Designing an antibody against a putative zinc protease

The target was a putative ATP-dependent zinc protease domain-containing protein from Gammaproteobacteria.

Target sequence: MTDKNTMKVGWKEYAALPELGVERIHVKIDTGAKTSAIHTLSNKLFLKGRKQWVKFTLAPHQDDDDTTIDCEMPVKDQRTITSSNGHKSERIVIETPLVIGGIKRHIELTLVCRRKMKFRMLLGRQAMHDMVVVPQKSHLTTKTKGNKKS

Starting antibody Fv, with heavy chain (HC) and light chain (LC) each numbered sequentially: VH: EVQLVESGGGLVQPGGSLRLSCAASGFTNSNGLLNWVRQAPGKGLEWVSYIFVDSDDSYYADSVKGRFTISRDNAKNSLYLQMNSLRAEDTAVYYCARIPFLGPGAVNLEEKDYWGQGTLVTVSS VL: DIVMTQSPLSLPVTPGEPASISCRSSQSLLDLDGDDNLDWYLQKPGQSPQLLIYLASIQASGVPDRFSGSGSGTDFTLKISRVEAEDVGVYYCMQIFYPMTFGQGTRLEIK

Folding the sequences together gives this model.
């Protein structure tokens, strides 16, 4: 049934984004979304030399917009999204490591500015390779696996 | 055929205002910066401002901050520079330029720089 | 702001001879990927500027092979291996960190 090279995840898990300085973030495992997303309070594009970068502010804890982290990352991809009422917005994508269940993998992460999110981060299908989603469970990656804390 | 054509230059008194326009044609709606660069008569080049093609993020040289405003209208393929509180030292030929940046992982530019032929602004009493 | 200093400011050259233009920045132009963000432009008489070299050493499309760029960090050089009459104009170095700044220009003339 499950391969030893696969990870079981519930519908929500804790993870880390070490290059963004996020030690612990509550992540919804969102099989309905292709790409992962994280809430930001602000995004601003700038050039660092001939290369496009983004400055953004994270508020990684649910219900807490006062504990923030300021980040700068190269832009991995950018696309224009048109809403149902015709408003255009830009979706900025970065690439960064994610640690979940003690396993590190690089993910593409869309910065979602000024949109209220129930979870501050969503993990999309693109980042779920070698995972088995158990939608009736939660926090399967933080239990007794490995017997050690921290 | 990519073209940039500036307009709106002219003679204005100190403290006055002008609005420069730059009509762009032949571009796809791709990455890049839209820039204003100026050159005072007999002098060198000075960067004035840029704006991203696909966002409202804009930046200014210190010499024009608070007086000049860059904007664009993608439906009209146009770039604008609103110049207020003009001073004698703003006298220059103003170029509009599209300067590409490197895409993720690229080592060579995929688009050329494009520059208009310039429009003269003279600030004199 | 990053100050860009060119030398010489005036460069008379005999056709067929080499020319060299120096550009120095007040801060390193080396980015985290190891690229030097220094461009060279030529403005021929009566024309708009045109890009010659980007990232210190890469020739822009359509630029003759006699133009080459070198240097890293704060010290950069544009070389023309054999000057031709069409090379007359003002050469500018430019750095593209915010805010973008140009050198004063080097006027190349035929003597």
């Amino acid at each position: 049934m499950t391969d030893k090279n696969t990870m079981k995840v519930g519908w929500k898990e804790y993870a880390a984004l070490p290059e963004l300085g996020v030690e612990r973030i509550h992540v919804k495992i969102d099989t309905g979304a292709k790409t992962s997303a994280i809430h930001t309070l602000s995004n601003k594009l700038f050039l660092k030399g001939r290369k496009q970068w983004v400055k953004f502010t994270l508020a990684p804890h649910q219900d807490d917009d006062d504990t923030t982290i300021d980040c700068e990352m190269p832009v991995k991809d950018q696309r224009t999204i048109t809403s149902s009422n015709g408003h255009k917005s830009e979706r900025i994508v970065i690439e960064t490591p994610l640690v979940i269940g003690g396993i590190k993998r690089h993910i593409e992460l869309t910065l979602v500015c000024r949109r209220k999110m129930k979870f501050r981060m969503l993990l999309g299908r693109q980042a779920m390779h070698d995972m088995v989603v158990v939608p009736q469970k939660s926090h399967l990656t933080t239990k007794t696996k490995g017997n050690k804390k921290s | 055929e990519v073209q940039l054509v500036e307009s709106g230059g002219g003679l204005v008194q100190p403290g006055g205002s002008l609005r420069l326009s730059c009509a762009a044609s032949g571009f796809t709606n791709s990455n890049g910066l839209l820039n204003w660069v100026r050159q005072a008569p007999g002098k060198g080049l000075e960067w004035v401002s840029y704006i991203f093609v696909d966002s409202d993020d804009s930046y200014y040289a210190d010499s024009v901050k608070g007086r000049f405003t860059i904007s664009r209208d993608n439906a009209k393929n146009s770039l604008y520079l609103q110049m207020n509180s003009l001073r004698a030292e703003d006298t220059a030929v103003y170029y509009c330029a599209r300067i590409p940046f490197l895409g993720p992982g690229a080592v060579n530019l995929e688009e050329k720089d494009y520059w208009g032929q310039g429009t003269l602004v003279t600030v004199s009493s | 702001d990053i100050v860009m200093t060119q030398s010489p400011l005036s460069l008379p050259v005999t056709p067929g001879e080499p020319a060299s233009i120096s550009c120095r920045s007040s801060q390193s132009l080396l980015d985290l990927d190891g690229d030097d963000n220094l461009d060279w432009y030529l403005q021929k008489p009566g024309q708009s500027p045109q890009l010659l070299i980007y990232l210190a050493s890469i020739q822009a499309s359509g630029v003759p092979d006699r133009f080459s760029g070198s240097g890293s960090g704060t010290d950069f050089t544009l070389k023309i291996s054999r000057v031709e009459a069409e090379d007359v104009g003002v050469y500018y170095c430019m750095q593209i960190f915010y805010p973008m700044t140009f050198g004063q220009g080097t006027r190349l003339e035929i003597k």

All structures and binding changes described here were computed predictions, not experimental observations.

Round 1 changed HC glycine 105 to serine and LC aspartate 33 to leucine. The glycine, in CDR-H3, had no steady target contact, while the aspartate, in CDR-L1, formed a salt bridge with target Lys51. The variant scored far below the starting design and could not be placed reliably on the target. Losing the charge pair or the glycine's flexibility may have been responsible.

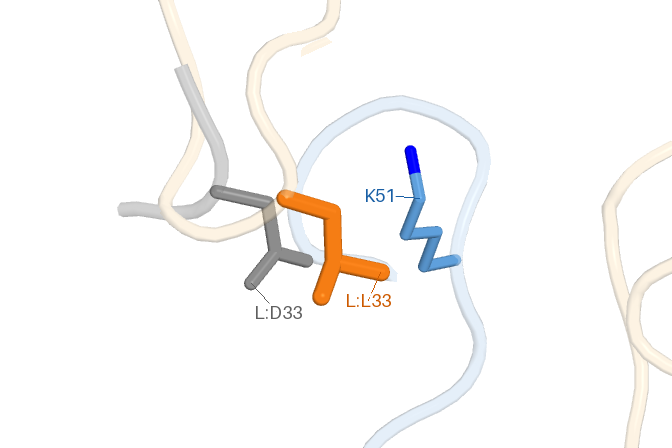
LC aspartate 33 to leucine near target Lys51, with the old side chain gray, the new one orange and the target blue. These views use one predicted model apiece and draw its polar contacts as dashes; the description keeps to bonds found in a majority of the models.

Round 2 returned to the starting design, changing HC aspartate 54 to arginine and LC isoleucine 96 to leucine. The aspartate, in CDR-H2, hydrogen-bonded to target Gln78 but lay close to the negative target Glu90. The isoleucine, in CDR-L3, touched target Gly49 and Arg50. Predicted binding was much stronger, and this variant became the current lead. HC Arg54 formed a salt bridge with Glu90, while LC Leu96 kept the isoleucine's contacts. Turning repulsion into attraction was the likeliest explanation, although the edits were not tested separately.

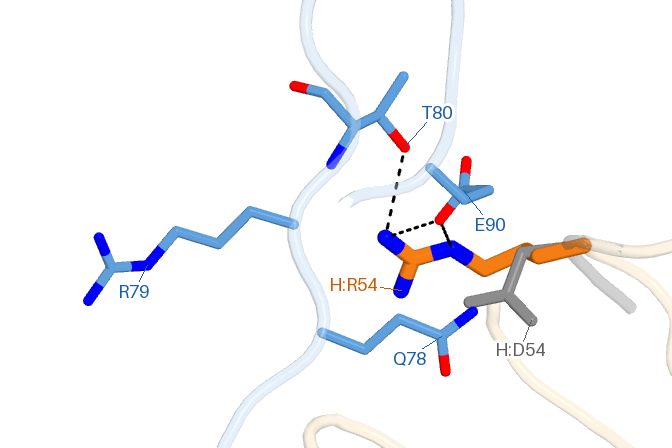
HC aspartate 54 to arginine, with target Gln78, Arg79, Thr80 and Glu90.

Round 3 changed HC phenylalanine 52 to tyrosine and HC leucine 102 to tryptophan. The phenylalanine lay against target Leu45, Phe46, Leu47 and Gln52. The leucine touched target Arg50 and made backbone hydrogen bonds with Arg50 and target Gln52. The pair was predicted to be strongly deleterious. No dependable complex emerged, so a poorly accommodated hydroxyl or an oversized ring remained only possible causes.

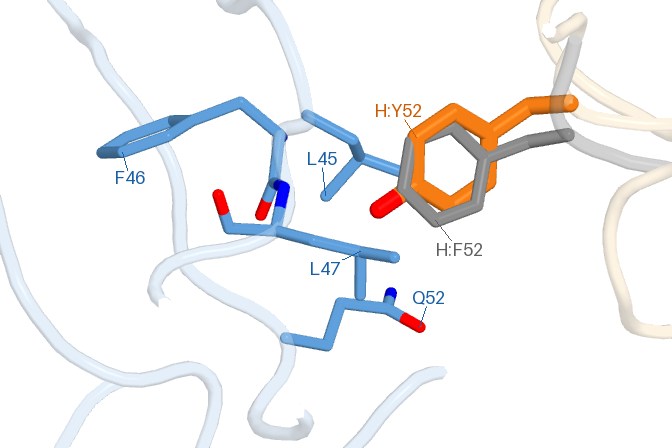
HC phenylalanine 52 to tyrosine, with target Leu45, Phe46, Leu47 and Gln52.

In round 4, the edits were HC asparagine 31 to tyrosine and HC proline 104 to leucine. The asparagine, in CDR-H1, hydrogen-bonded to target Gln78, and the proline touched target Val75, Asp77 and Gln78. This design scored far below the current lead. HC Tyr31 found no steady partner, HC Leu104 touched only Val75, and HC Leu102 lost its backbone bond to target Gln52. The missing hydrogen bonds plausibly contributed.

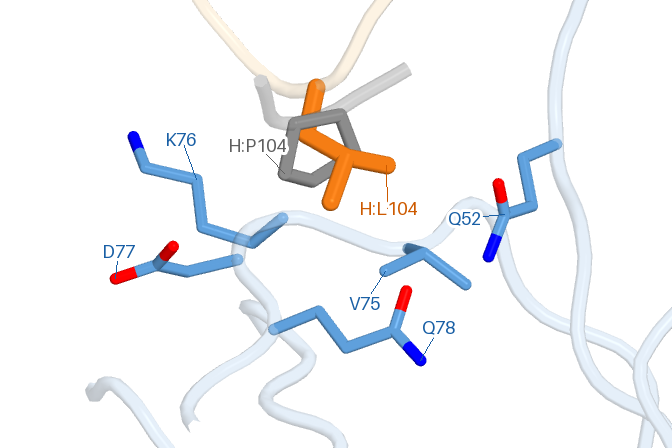
HC proline 104 to leucine, with target Gln52 and Val75 through Gln78.

Round 5 paired HC proline 104 to leucine with HC leucine 102 to arginine, at the position whose backbone bonded to target Arg50 and Gln52. Predicted binding was much weaker. HC Leu104 retained the proline's contacts, but HC Arg102 lost the Gln52 bond and lay against target Lys51. Added positive charge was probably unwelcome beside Arg50 and Lys51.

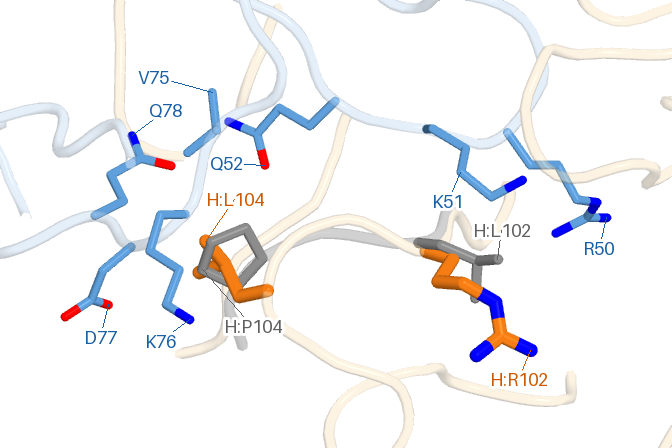
HC leucine 102 to arginine and proline 104 to leucine, with target Arg50 through Gln52 and Val75 through Gln78.

Round 6 changed HC phenylalanine 52 to tryptophan and HC aspartate 57 to serine. The phenylalanine covered target Leu45 through Leu47 and Gln52, while the aspartate touched target Lys44 and Leu45 and bonded to the Leu45 backbone. The variant scored above the current lead and replaced it. Both new residues kept these contacts, HC Trp52 added a hydrogen bond to the Leu45 backbone, and HC Arg54 engaged target Gln78. Tryptophan offers both a broad nonpolar face and a hydrogen-bond donor, which may have suited this exposed strand.

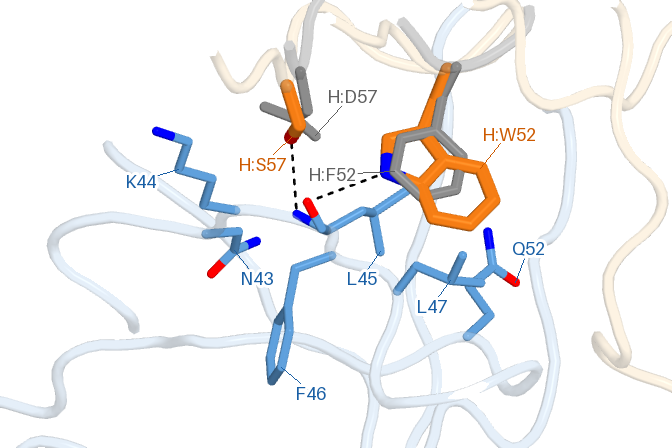
HC phenylalanine 52 to tryptophan and aspartate 57 to serine, with target Asn43 through Leu47 and Gln52.

Round 7 tested HC tyrosine 59 to phenylalanine and LC aspartate 39 to serine. The tyrosine rested on target Lys44 through Phe46 and hydrogen-bonded to the Leu45 backbone, and the aspartate formed a salt bridge with target Arg50. The edits were predicted to be highly deleterious, and the binding arrangement became uncertain. One removed a hydroxyl and the other a charge, so either could have cost a polar anchor.

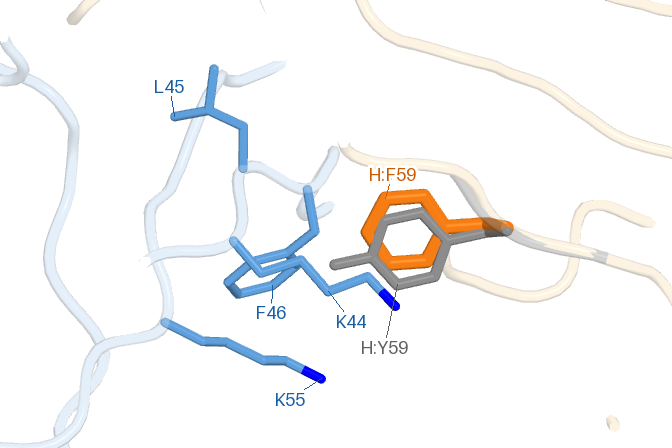
HC tyrosine 59 to phenylalanine, overlaid on the earlier design's pose, with target Lys44, Leu45, Phe46 and Lys55.

Round 8 changed HC tryptophan 52 to leucine and LC tyrosine 54 to aspartate. The tryptophan covered the target strand around Leu45 and bonded to its backbone, while the tyrosine, a framework residue, touched target Arg50. The variant scored far below the current lead and had no credible placement. Leucine could supply neither the ring nor its hydrogen bond, although losing the tyrosine may also have mattered.

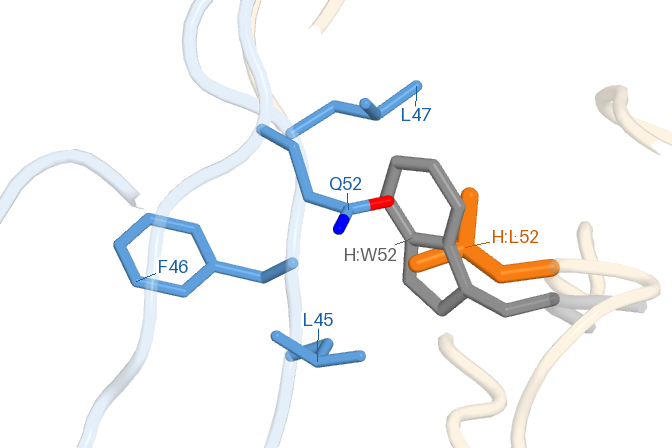
HC tryptophan 52 to leucine, with target Leu45, Phe46, Leu47 and Gln52.

In round 9, the edits were HC glycine 103 to asparagine and LC leucine 55 to tyrosine. The glycine grazed target Gln52, and the leucine, in CDR-L2, touched target Arg50. Predicted binding was weaker. HC Asn103 made no lasting contact, and LC Tyr55 stayed against Arg50. Elsewhere, HC Arg54 lost some of its hold on target Gln78 and HC Ser55 left target Leu45, suggesting an unfavorable shift across the interface.

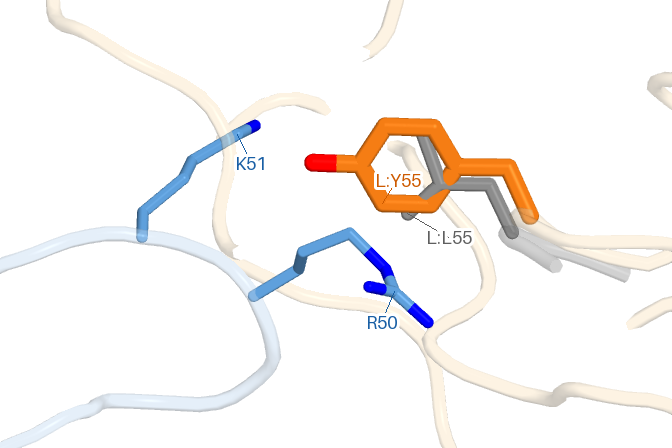
LC leucine 55 to tyrosine, with target Arg50 and Lys51.

Round 10 combined HC tyrosine 50 to proline with LC aspartate 33 to leucine. The tyrosine touched target Leu47 and bonded to its backbone, and the aspartate paired with target Lys51. The combination was predicted to be strongly deleterious. HC Pro50 made no steady contact, and HC Trp52 lost its grip on target Leu45. LC Leu33 touched target Lys51, Trp53 and Pro74, but this nonpolar contact apparently could not offset the lost salt bridge and strand interactions.

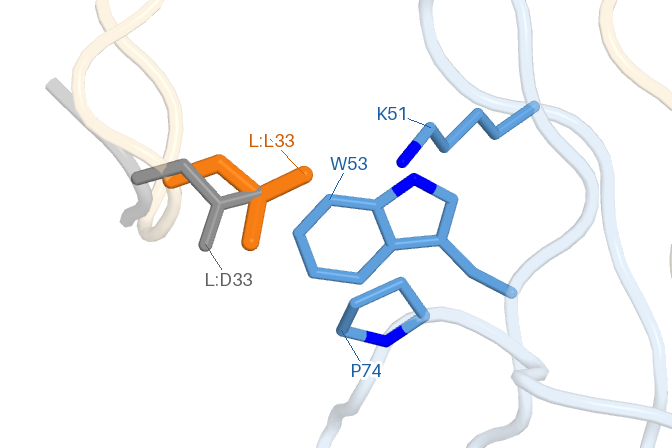
LC aspartate 33 to leucine, with the old binder overlaid on the new pose beside target Lys51, Trp53 and Pro74.

Round 11 changed HC tyrosine 50 to asparagine and HC proline 100 to isoleucine. The tyrosine engaged target Leu47, and the proline's backbone hydrogen-bonded to target Arg50. The design scored far below the current lead. HC Ile100 kept that bond and added contact with Arg50, but HC Asn50 did not engage the target, and LC Leu96 lost a backbone bond to target Gly49. With round 10, this suggested that HC position 50 needed tyrosine's reach.

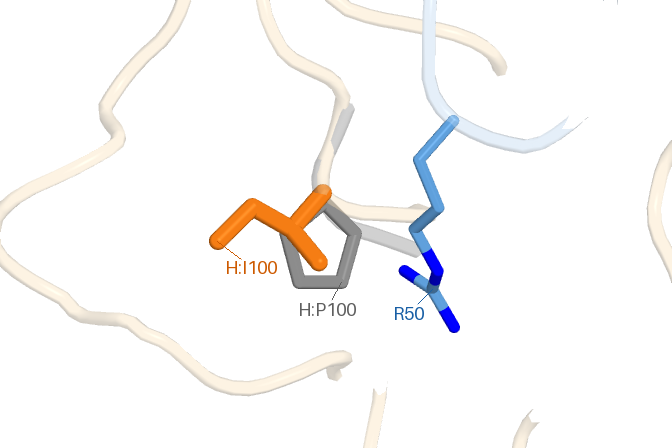
HC proline 100 to isoleucine, with target Arg50.

Round 12 tested HC leucine 102 to valine and LC aspartate 35 to threonine. The leucine touched target Arg50 and Lys51 and made backbone bonds to target Arg50 and Gln52, while the aspartate formed a salt bridge with Lys51. Predicted binding was much weaker. HC Val102 preserved the leucine's contacts, whereas LC Thr35 had no steady partner, making the lost salt bridge the likelier cause.

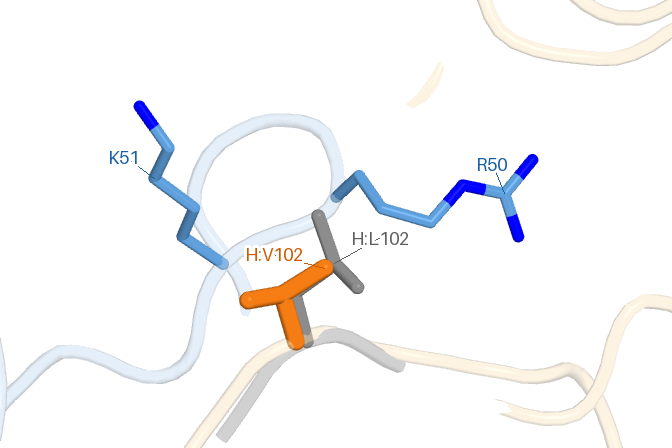
HC leucine 102 to valine, with target Arg50 and Lys51.

Round 13 changed HC leucine 102 to glutamine and LC leucine 96 to tyrosine. The HC leucine ran along target Arg50 through Gln52, and the LC leucine touched target Leu47, Gly49 and Arg50, bonding to the Gly49 backbone. The pair was predicted to be roughly neutral, and the current lead stayed. HC Gln102 kept its backbone bonds, and LC Tyr96 kept the same neighbors without the Gly49 bond. LC Asp31 traded its salt bridge to target Lys51 for contact with target Lys48. Gains and losses may have balanced.

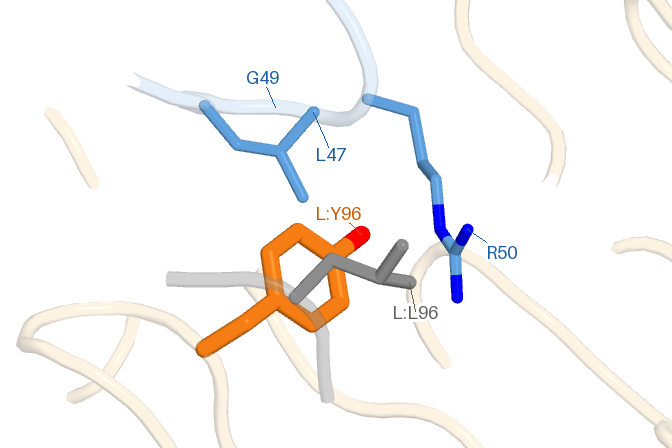
LC leucine 96 to tyrosine, with target Leu47, Gly49 and Arg50.

Round 14 changed HC glycine 103 to leucine and HC proline 104 to leucine. The glycine only brushed target Gln52, and the proline touched target Val75, Lys76 and Asp77. The variant scored above the current lead and took its place. HC Leu103 lay against Gln52, Val75 and Lys76, while HC Leu104 touched target Pro74 and Lys76 and made a backbone hydrogen bond with Val75. Unlike proline, leucine has a backbone NH to donate. Since Leu104 had also appeared in two much lower-scoring variants, any benefit probably depended on its surroundings.

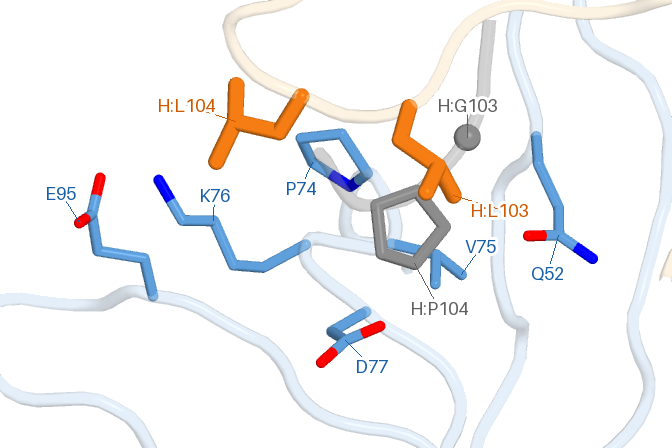
HC glycine 103 to leucine and proline 104 to leucine, with the old binder overlaid on the new pose beside target Gln52, Pro74 through Asp77 and Glu95.

The best design carried the edits of rounds 2, 6 and 14: HC Trp52, Arg54, Ser57, Leu103 and Leu104, and LC Leu96. Its interface was modelled with confidence, and its predicted binding was far stronger than that of the starting design.

Final sequence: VH: EVQLVESGGGLVQPGGSLRLSCAASGFTNSNGLLNWVRQAPGKGLEWVSYIWVRSDSSYYADSVKGRFTISRDNAKNSLYLQMNSLRAEDTAVYYCARIPFLLLGAVNLEEKDYWGQGTLVTVSS VL: DIVMTQSPLSLPVTPGEPASISCRSSQSLLDLDGDDNLDWYLQKPGQSPQLLIYLASIQASGVPDRFSGSGSGTDFTLKISRVEAEDVGVYYCMQLFYPMTFGQGTRLEIK

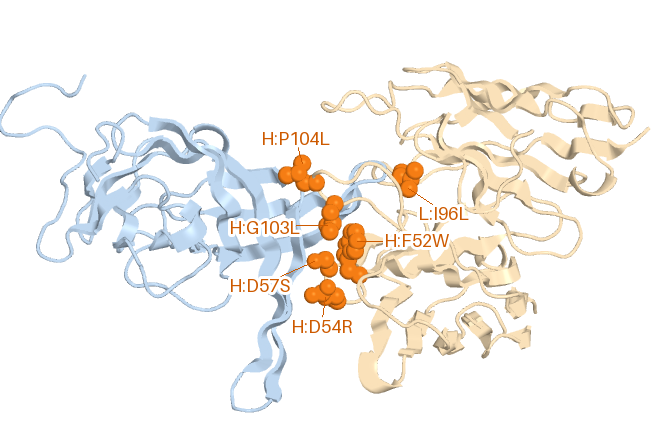
The final complex, with the target pale blue, the binder pale orange and side chains that differ from the start as orange spheres.

Because edits came in pairs, individual preferences remained inferences. Along target Lys44 through Leu47, the predictions favored aromatic side chains able to hydrogen-bond to the backbone, namely HC Tyr50, Trp52 and Tyr59, with serine sufficient at HC 57. Around target Arg50 and Lys51, they favored negative charge from LC Asp31, Asp33, Asp35 and Asp39, alongside an uncharged HC 102 making backbone bonds and a large nonpolar or aromatic LC 96. Target Glu90 was best met by a positive side chain at HC 54, and the Pro74 to Lys76 stretch by leucines at both HC 103 and 104. The predictions argued against placing like charges together, removing LC aspartates 33, 35 or 39, and stripping the CDR-H2 aromatics of their reach or hydrogen-bonding groups.